# Fitting a helical minibinder to the loops of cysteine dioxygenase

A protein surface made mostly of loops poses an awkward chemical problem. Prolines and glycines lie among nonpolar side chains, charges and exposed backbone, and a binder has to make up for the water it strips from each polar group it covers. The site considered here, on a cysteine dioxygenase from Alphaproteobacteria, was such a surface.

The target sequence was: MTYSLDAFAKDLKQVLTQGQSPVQLEESRKLVEKALKDPEFVEANLGETAEGERKIVYEDPDLGFCILTHVYKGAKTGNPHDHGPSWAIYGQAFGETKMTEYDIVEPPQGDKPGKVKERESYKMVPGDARVYQVGDVHCPERQSETRLIRIEGMNMIGVKRTPLVPA

The starting design, a helical minibinder of 79 residues, was: SEELERALRRIRRFYAERRQALNQRYYEAFQQAYGQPNRKERFAELWERYQEERARLDREQQRRERAVEREFRRRYRRQ

Here is the predicted structure of the unmutated complex.
């Protein structure tokens, strides 16, 4: 049986309707892993015809969470960031991403960036999914083509990033 | 009809702008909470309030869309 985007969205909604605490986010992470284990799901949503470095493919009309796809055709390294007031779940579908997580050592103050210090790094490979709670600071490093699915707790279009820099 | 579609697009644009403004306000509140010693609890409170306000906007949008659909259906029944 093929795990469709619609079925995935419905399963996520069933979990997130109960709450959005770490318990529900962990259950949602398991659903992302389930989707990534289905080669037809990956091909349909993140295969050769997929494009766009950030594309919202589903926005839930009741809860507001979004399912996104990201296709990076070449190397792409981000900056330390969180997702503002939202949590996020990353699911690696193709290629590898080095993920670094940070501790905040000086909080941001208005336009003055906060300062962060590396805490740990790890590699995400196809099939891996990871939860970033509200306020968790992370930075992806991608050395070549990568494709991932992302769940964000709200639509982030137009929302300014938390200003953060390395300490 | 094209008139109905335009009316719905106007409503959808209006609420898309309101949701964007709501998101920005909660981002700003989240940033202010970063400097508080109880920031994790404050983040949870902000998230709950955001969800409540988001739900209110979505219900209001649905109500307005249904009202417009009813008005167009009523108008075309008289033809």
């Amino acid at each position: 049986m093929t795990y469709s985007l619609d079925a995935f969205a419905k399963d996520l909604k069933q979990v997130l309707t109960q709450g959005q605490s770490p318990v529900q986010l962990e259950e949602s992470r398991k659903l992302v892993e389930k989707a990534l284990k289905d080669p037809e799901f990956v091909e349909a949503n993140l295969g050769e015809t997929a494009e766009g470095e950030r594309k919202i493919v589903y926005e839930d009309p009741d809860l507001g969470f979004c399912i996104l796809t990201h296709v990076y055709k070449g190397a792409k390294t981000g900056n330390p960031h969180d997702h503002g007031p939202s949590w996020a779940i990353y699911g690696q579908a193709f290629g590898e991403t080095k993920m670094t997580e940070y501790d905040i050592v000086e909080p941001p103050q208005g336009d003055k960036p906060g300062k962060v210090k590396e805490r740990e790094s790890y590699k995400m490979v196809p099939g891996d999914a990871r939860v970033y709670q509200v306020g968790d600071v992370h930075c992806p490093e991608r050395q070549s083509e990568t494709r991932l699915i992302r769940i964000e707790g709200m639509n982030m279009i137009g929302v300014k990033r938390t200003p953060l820099v390395p300490a | 009809s094209e008139e109905l579609e335009r009316a719905l697009r106007r409503i959808r644009r209006f609420y898309a702008e309101r949701r964007q403004a709501l998101n920005q306000r909660y981002y700003e509140a989240f940033q202010q909470a970063y400097g508080q010693p109880n920031r994790k609890e404050r983040f949870a409170e902000l998230w709950e309030r955001y969800q409540e306000e988001r739900a209110r906007l979505d219900r209001e949008q649905q109500r307005r869309e249904r009202a417009v659909e009813r008005e167009f259906r009523r108008r075309y029944r008289r033809q």

All structures and effects on binding described here came from a structure prediction model, so they are presumably sensible estimates but were never measured. A script chose the mutations, and each variant was built on and compared with the best design so far, called the template. The first template was the starting design, which could not be placed on the target with confidence.

## The later turns of helix 1 and their neighbours

The first variant changed binder tyrosine 27 to glutamate in helix 1 and phenylalanine 43 to serine in helix 2. Neither original residue had contacts that could be trusted. The pair was predicted to impair binding, and the starting design remained the template. The variant had no settled position either, so contacts could not explain the result, although trading aromatic rings for smaller polar groups generally leaves less surface to bury.

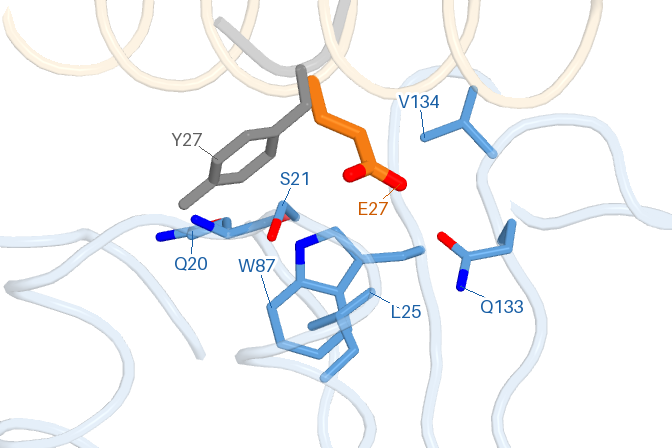
Tyrosine 27 to glutamate, with the old binder laid onto the new pose, the old side chain in gray, the new one in orange and target residues including Gln20, Trp87 and Val134 in blue. These views use one predicted model apiece and draw its polar contacts as dashes; a bond that most other predictions lack is treated as absent in the text.

Next came glutamine 31 to methionine, one turn further along helix 1, where the glutamine likewise had no reliable partners. This mutation was predicted to improve binding, and the variant became the template. The binder now took up a definite position, with its Met31 against target Pro108 and Pro163. Proline rings offer hydrocarbon faces, and a flexible nonpolar side chain probably covered them at less cost than an amide that prefers water.

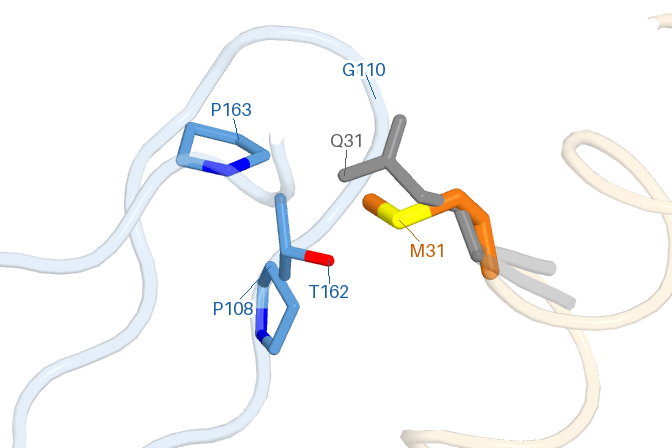
Glutamine 31 to methionine, shown with target Pro108, Gly110, Thr162 and Pro163.

The same position was then changed from methionine 31 to glutamate, replacing the side chain that lay against those prolines. The change was predicted to be damaging, so Met31 stayed. With glutamate, the binder's placement became uncertain again. Glutamine, glutamate and methionine are of similar length, which suggested that nonpolar character mattered more here than reach.

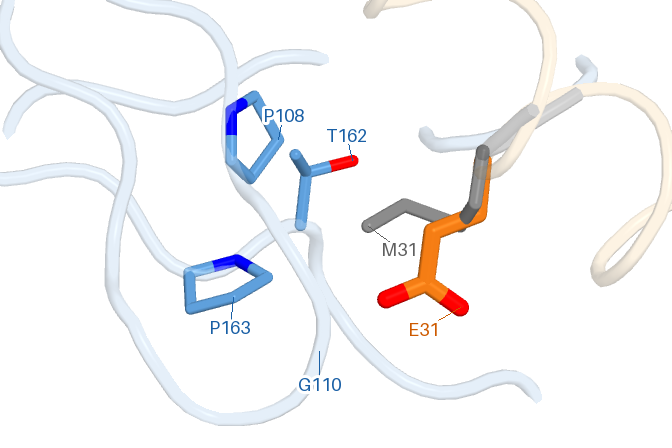
Methionine 31 to glutamate, shown with target Pro108, Gly110, Thr162 and Pro163.

Near the end of helix 1, a variant changed tyrosine 34 to asparagine. The tyrosine had formed a hydrogen bond with target Asp82 and rested against target Ile104, Pro108 and Thr162. The mutation was predicted to impair binding severely and was discarded. No dependable arrangement of the complex remained. Asparagine can form hydrogen bonds, but it was probably too short to reach the aspartate and too small and polar to replace the ring's packing.

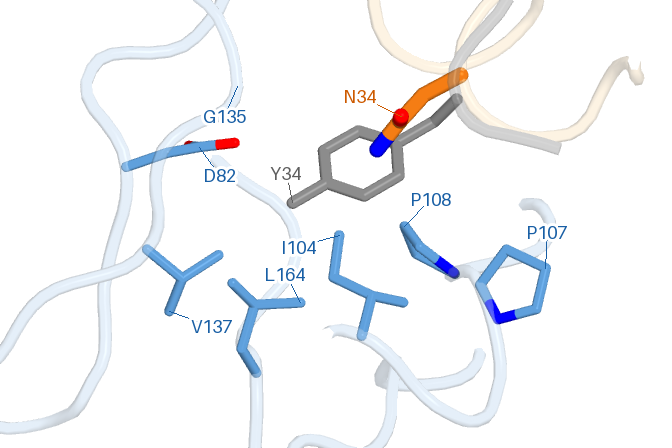
Tyrosine 34 to asparagine, among target residues including Asp82, Ile104, Pro107 and Pro108.

Another variant combined phenylalanine 30 to tyrosine with tyrosine 34 to methionine. Binder Phe30 had covered target Gly84, Pro85 and Val134, a turn away from Tyr34 and its bond to target Asp82. Together the mutations were predicted to be tolerated, without a gain, and the template was kept. Binder Met34 preserved the packing on target Ile104, Pro108 and Thr162. Binder Tyr30 retained the phenylalanine's contacts and added hydrogen bonds to target Asp82 and the Gly84 backbone, while a salt bridge from binder Lys40 to target Asp136 disappeared. The aspartate had in effect switched partners, and gains and losses may have cancelled.

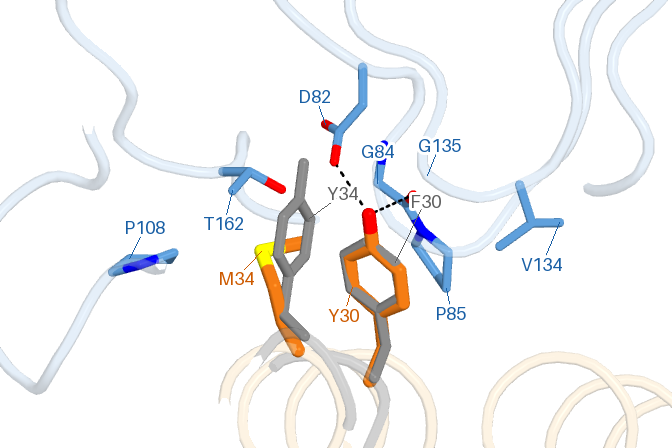
Phenylalanine 30 to tyrosine and tyrosine 34 to methionine, with target residues including Asp82, Gly84, Pro85 and Pro108.

## Around the target loop from Met154 to Arg161

In the middle of helix 1, asparagine 23 to lysine replaced a binder residue that had leaned on target Met154. The mutation was predicted to be advantageous and was carried forward. Lys23 kept that contact, extended to target Val159 and formed a hydrogen bond with the backbone of target Asn155. Lysine probably suited this loop because its hydrocarbon stem could lie along nonpolar side chains while its amino group reached a backbone carbonyl.

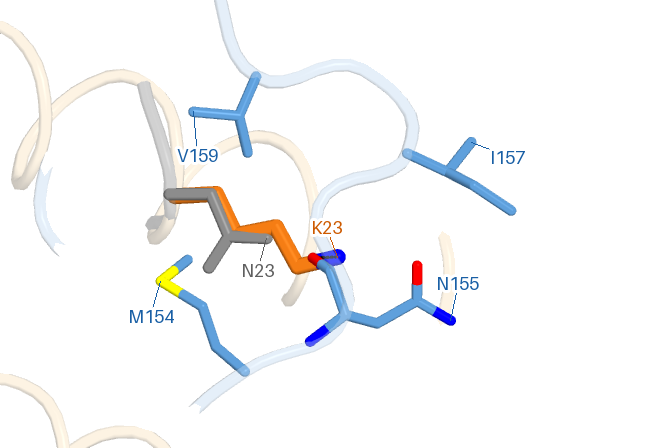
Asparagine 23 to lysine, beside target Met154, Asn155, Ile157 and Val159.

On either side of that lysine, glutamine 20 to methionine was paired with tyrosine 26 to phenylalanine. Binder Gln20 had only grazed target Ile157, Gly158 and Val159. Binder Tyr26 had packed against target Pro85 and Met154 and donated a hydrogen bond to the proline's backbone. Predicted binding was essentially unchanged, and neither mutation was kept. Met20 lay against target Gly158, and Phe26 held the ring's contacts without the hydrogen bond. Either the hydroxyl contributed little or the new packing offset its loss.

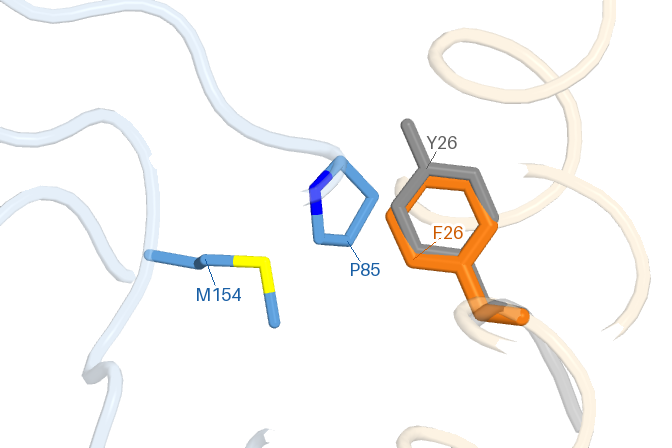
Tyrosine 26 to phenylalanine, beside target Pro85 and Met154.

Tyrosine 27 to tryptophan was then tried alone. In the template, this binder tyrosine lay along target Lys160 and formed a hydrogen bond with the backbone of target Arg161. The larger ring was predicted to be tolerated but no better, leaving the template as it was. Trp27 still rested on target Lys160 and now bonded to that residue's backbone. One aromatic side chain with a polar group had apparently stood in for another.

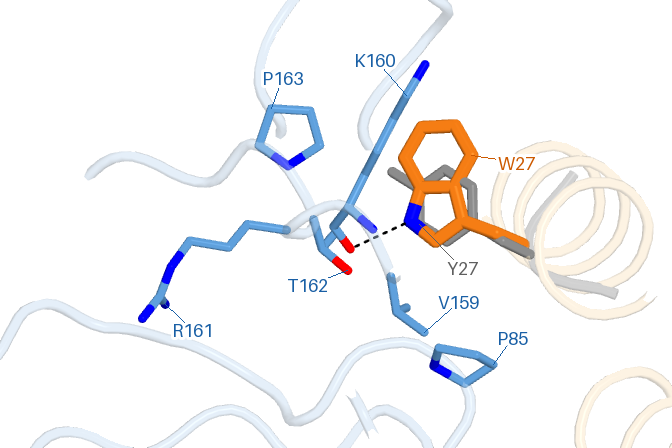
Tyrosine 27 to tryptophan, with target Pro85 and the stretch from Val159 to Pro163.

The following variant reversed a charge on each helix, through lysine 23 to glutamate and arginine 54 to glutamate. Binder Lys23 had engaged target Met154, Asn155 and Val159, while binder Arg54 had packed against target Leu63 and formed hydrogen bonds with the backbone of target Asp62 and Leu63. This combination was predicted to be highly damaging and was dropped. The binder could no longer be positioned reliably. A carboxylate cannot donate hydrogen bonds to backbone carbonyls, and Glu54 may also have been repelled by target Asp62, but the loss could not be apportioned between the mutations.

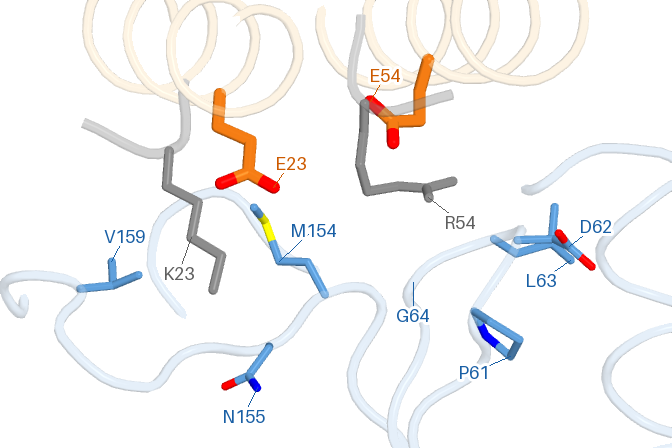
Lysine 23 to glutamate and arginine 54 to glutamate, with target residues including Asp62, Leu63, Met154 and Asn155.

Tyrosine 27 to tryptophan returned alongside glutamine 36 to serine, in the loop joining the binder's helices. The tyrosine had touched target Lys160 and Arg161, whereas the glutamine had no lasting partner on the target. The pair was predicted to be neutral and was not adopted. Trp27 again packed against target Lys160 and bonded to its backbone, and Ser36 stayed unengaged, so the interface resembled that made with tryptophan alone.

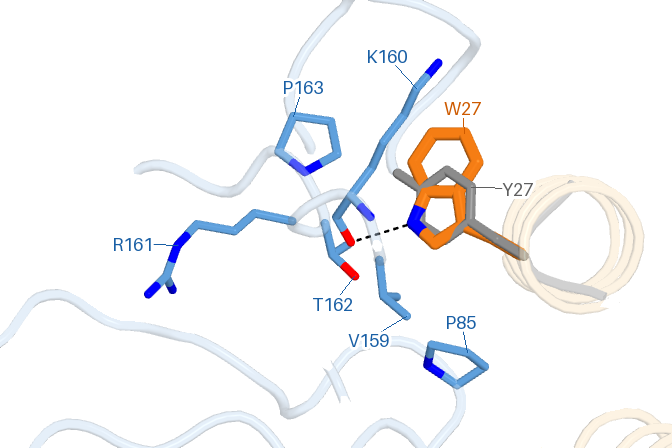
Tyrosine 27 to tryptophan in the variant that also carried Ser36, with target residues including Pro85, Lys160 and Arg161.

## The target surface from Leu63 to Pro85

In helix 2, glutamine 51 to methionine came together with glutamine 62 to lysine. Binder Gln51 had brushed target Gln20, Leu63 and Gly153, and binder Gln62 had made no consistent contact. The variant was predicted to improve binding, and both mutations entered the template. Met51 settled against target Gln20 and Leu63, and binder Lys62 formed a salt bridge with target Asp62, although binder Arg54 lost its hydrogen bond to the target Leu63 backbone. Better nonpolar packing, the new charge pair or both could have accounted for the gain.

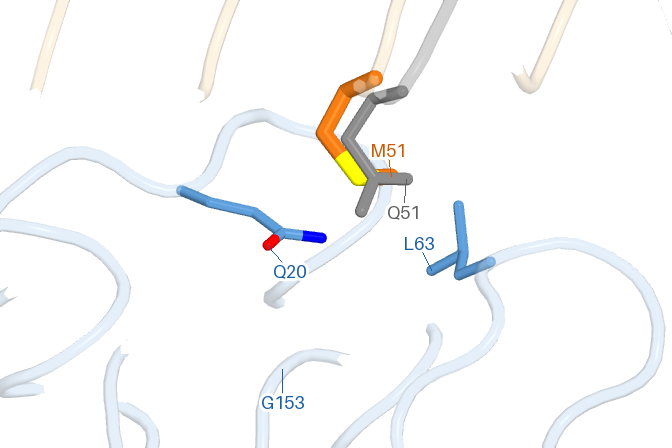
Glutamine 51 to methionine, beside target Gln20, Leu63 and Gly153.

Back in helix 1, tyrosine 26 to leucine was combined with tyrosine 27 to tryptophan. In this template, binder Tyr26 made only glancing contact with target Pro85, and binder Tyr27 lay against target Pro85 and Lys160. The pair was predicted to be advantageous, and both were retained. Leu26 packed against target Pro85, Trp27 made its familiar packing and backbone bond with target Lys160, and binder Tyr34 gained contact with target Pro107. The earlier neutral results with tryptophan hinted that the compact leucine helped, perhaps by fitting the proline better beside a bulky neighbour. However, leucine was never tested alone and the template had since changed, so the credit belonged to the pair.

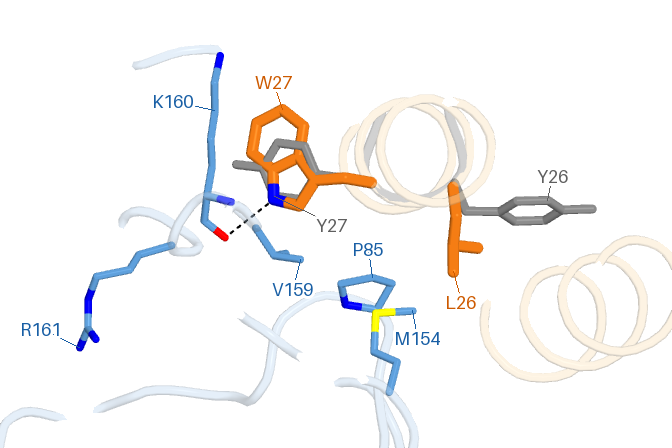
Tyrosine 26 to leucine and tyrosine 27 to tryptophan, with target Pro85, Met154, Val159, Lys160 and Arg161.

## Along helix 2 and the tip of helix 1

Valine 68 to alanine shortened a binder side chain far along helix 2 that had no persistent contact with the target. The mutation was predicted to leave binding about the same, and valine was kept. Alanine made no steady contact either, and its greater tendency to form helices brought no evident benefit.

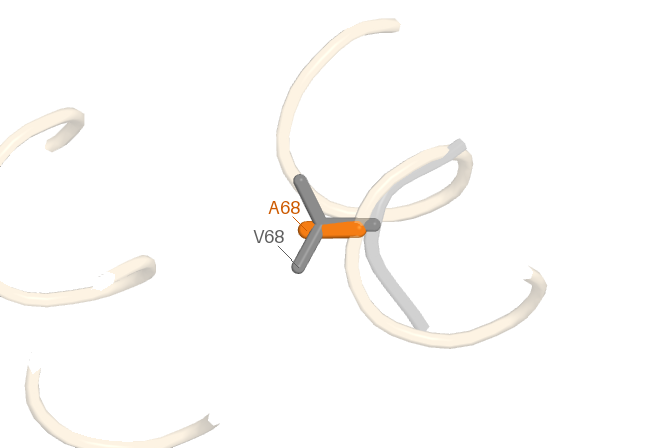
Valine 68 to alanine, with no target residue near enough to be drawn.

Glycine 35 to arginine, at the tip of helix 1, was paired with aspartate 58 to alanine in helix 2. The binder glycine had skimmed target Pro107, and the binder aspartate had sat close to the like charge of target Asp62. These changes were predicted to be tolerated without advantage, so the template stood. Arg35 packed against target Gln109, and Ala58 lightly touched target Asp62. Removing a repulsion and adding a contact might have been expected to help, and the contacts did not explain why they did not. Water may already have screened the charges.

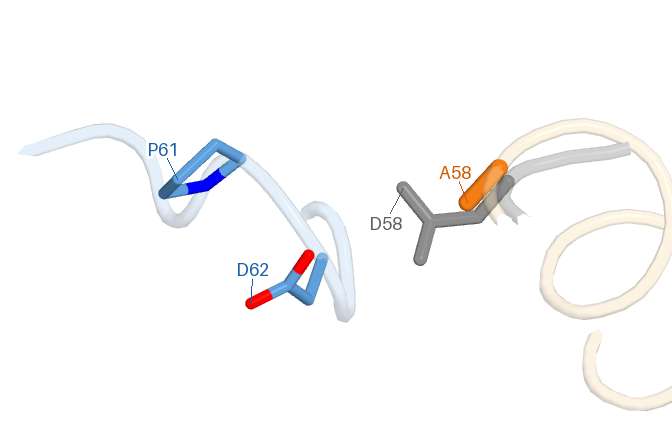
Aspartate 58 to alanine, beside target Pro61 and Asp62.

A further variant carried glutamine 32 to alanine in helix 1 and arginine 56 to lysine in helix 2. Neither binder residue had held on to the target. Predicted binding hardly moved, and the mutations were set aside. Their replacements were equally uninvolved, which probably explained the lack of effect.

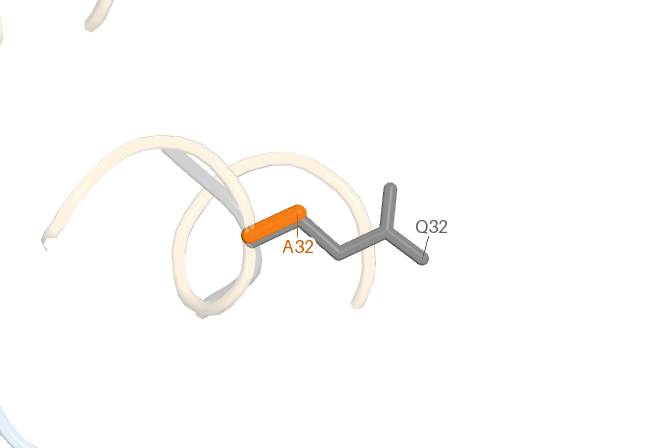
Glutamine 32 to alanine, with no target residue within drawing range.

Arginine 63 to glutamate reversed a charge on binder helix 2, at a position without a regular target partner. The reversal was predicted to be neutral and was not kept. The glutamate found no partner either. Set beside the paired reversals at binder positions 23 and 54, this suggested that the effect of a charge depended on where it sat.

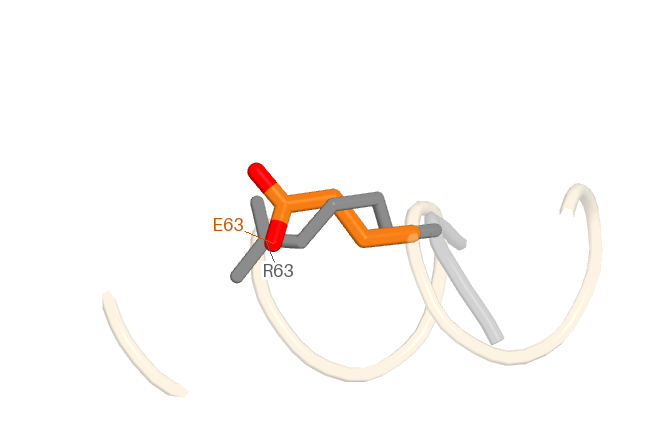
Arginine 63 to glutamate, with no target residue close enough to appear.

Glutamate 52 to valine placed a nonpolar side chain next to binder Met51, where the glutamate had made no stable contact with the target. It was predicted to be tolerated, with no improvement, and the template was unchanged. Val52 did not engage the target. Consecutive helical residues point about 100 degrees apart, so it probably faced away from the patch that its neighbour covered.

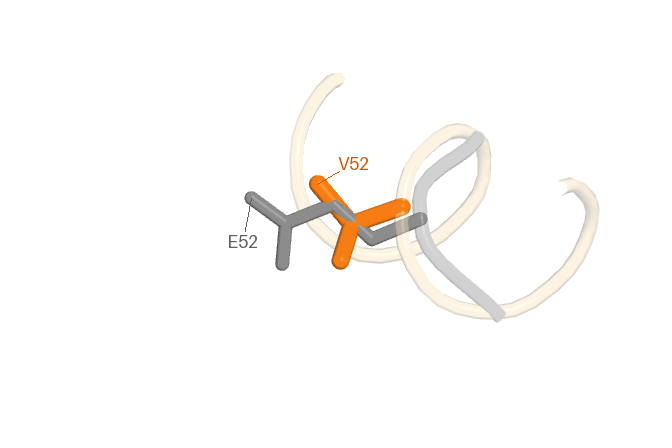
Glutamate 52 to valine, with no target residue near enough to be shown.

## The interface as a whole

The best design carried asparagine 23 to lysine, tyrosine 26 to leucine, tyrosine 27 to tryptophan, glutamine 31 to methionine, glutamine 51 to methionine and glutamine 62 to lysine. It was predicted to bind far better than the starting design, with a confidently modelled interface.

Its sequence was: SEELERALRRIRRFYAERRQALKQRLWEAFMQAYGQPNRKERFAELWERYMEERARLDREQKRRERAVEREFRRRYRRQ

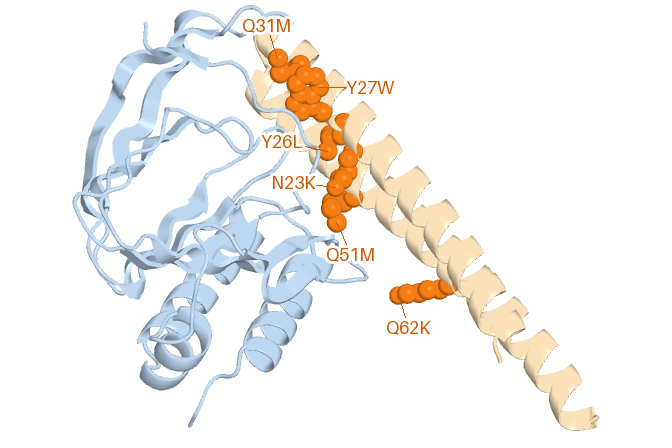
The whole final complex, with the target in pale blue, the binder in pale orange and side chains that differ from the start as orange spheres.

On binder helix 1, the predictions favored a largely nonpolar stripe over the target's prolines. Leu26 and Phe30 covered target Pro85, and Met31 lay against target Pro108 and Pro163. Position 34 suited a large side chain able to pack on target Ile104 and Pro108, with tyrosine also bonding to target Asp82; methionine was tolerated there alongside binder Tyr30. Hydrogen bond donors with substantial hydrocarbon surface, binder Lys23 and Trp27, met the backbone of target Asn155 and Lys160.

On helix 2, the favored design placed nonpolar Met51 against target Leu63, Arg54 once more within bonding reach of that leucine's backbone, and positive Lys62 beside target Asp62. Binder Phe43 covered target Val134 and Gly135, and binder Trp47 bonded to target Gln20 while packing against target Pro85, Ser86, Trp87, Gly153 and Met154. Binder Arg39, Lys40 and Tyr50 met target Ile104, Asp136 and Met154, respectively. None of these helix 2 positions was mutated alone, so their individual roles rested on modelled contacts.

The predictions disfavored glutamine or glutamate at binder position 31, a short polar residue at 34, acidic residues at 23 and 54 together, and the joint replacement of the rings at 27 and 43 with polar groups. Mutations at positions that stayed out of contact made little difference. Overall, they favored nonpolar side chains over the target's prolines and aliphatic patches, bordered by long hydrogen bond donors that could reach its exposed backbone and aspartates.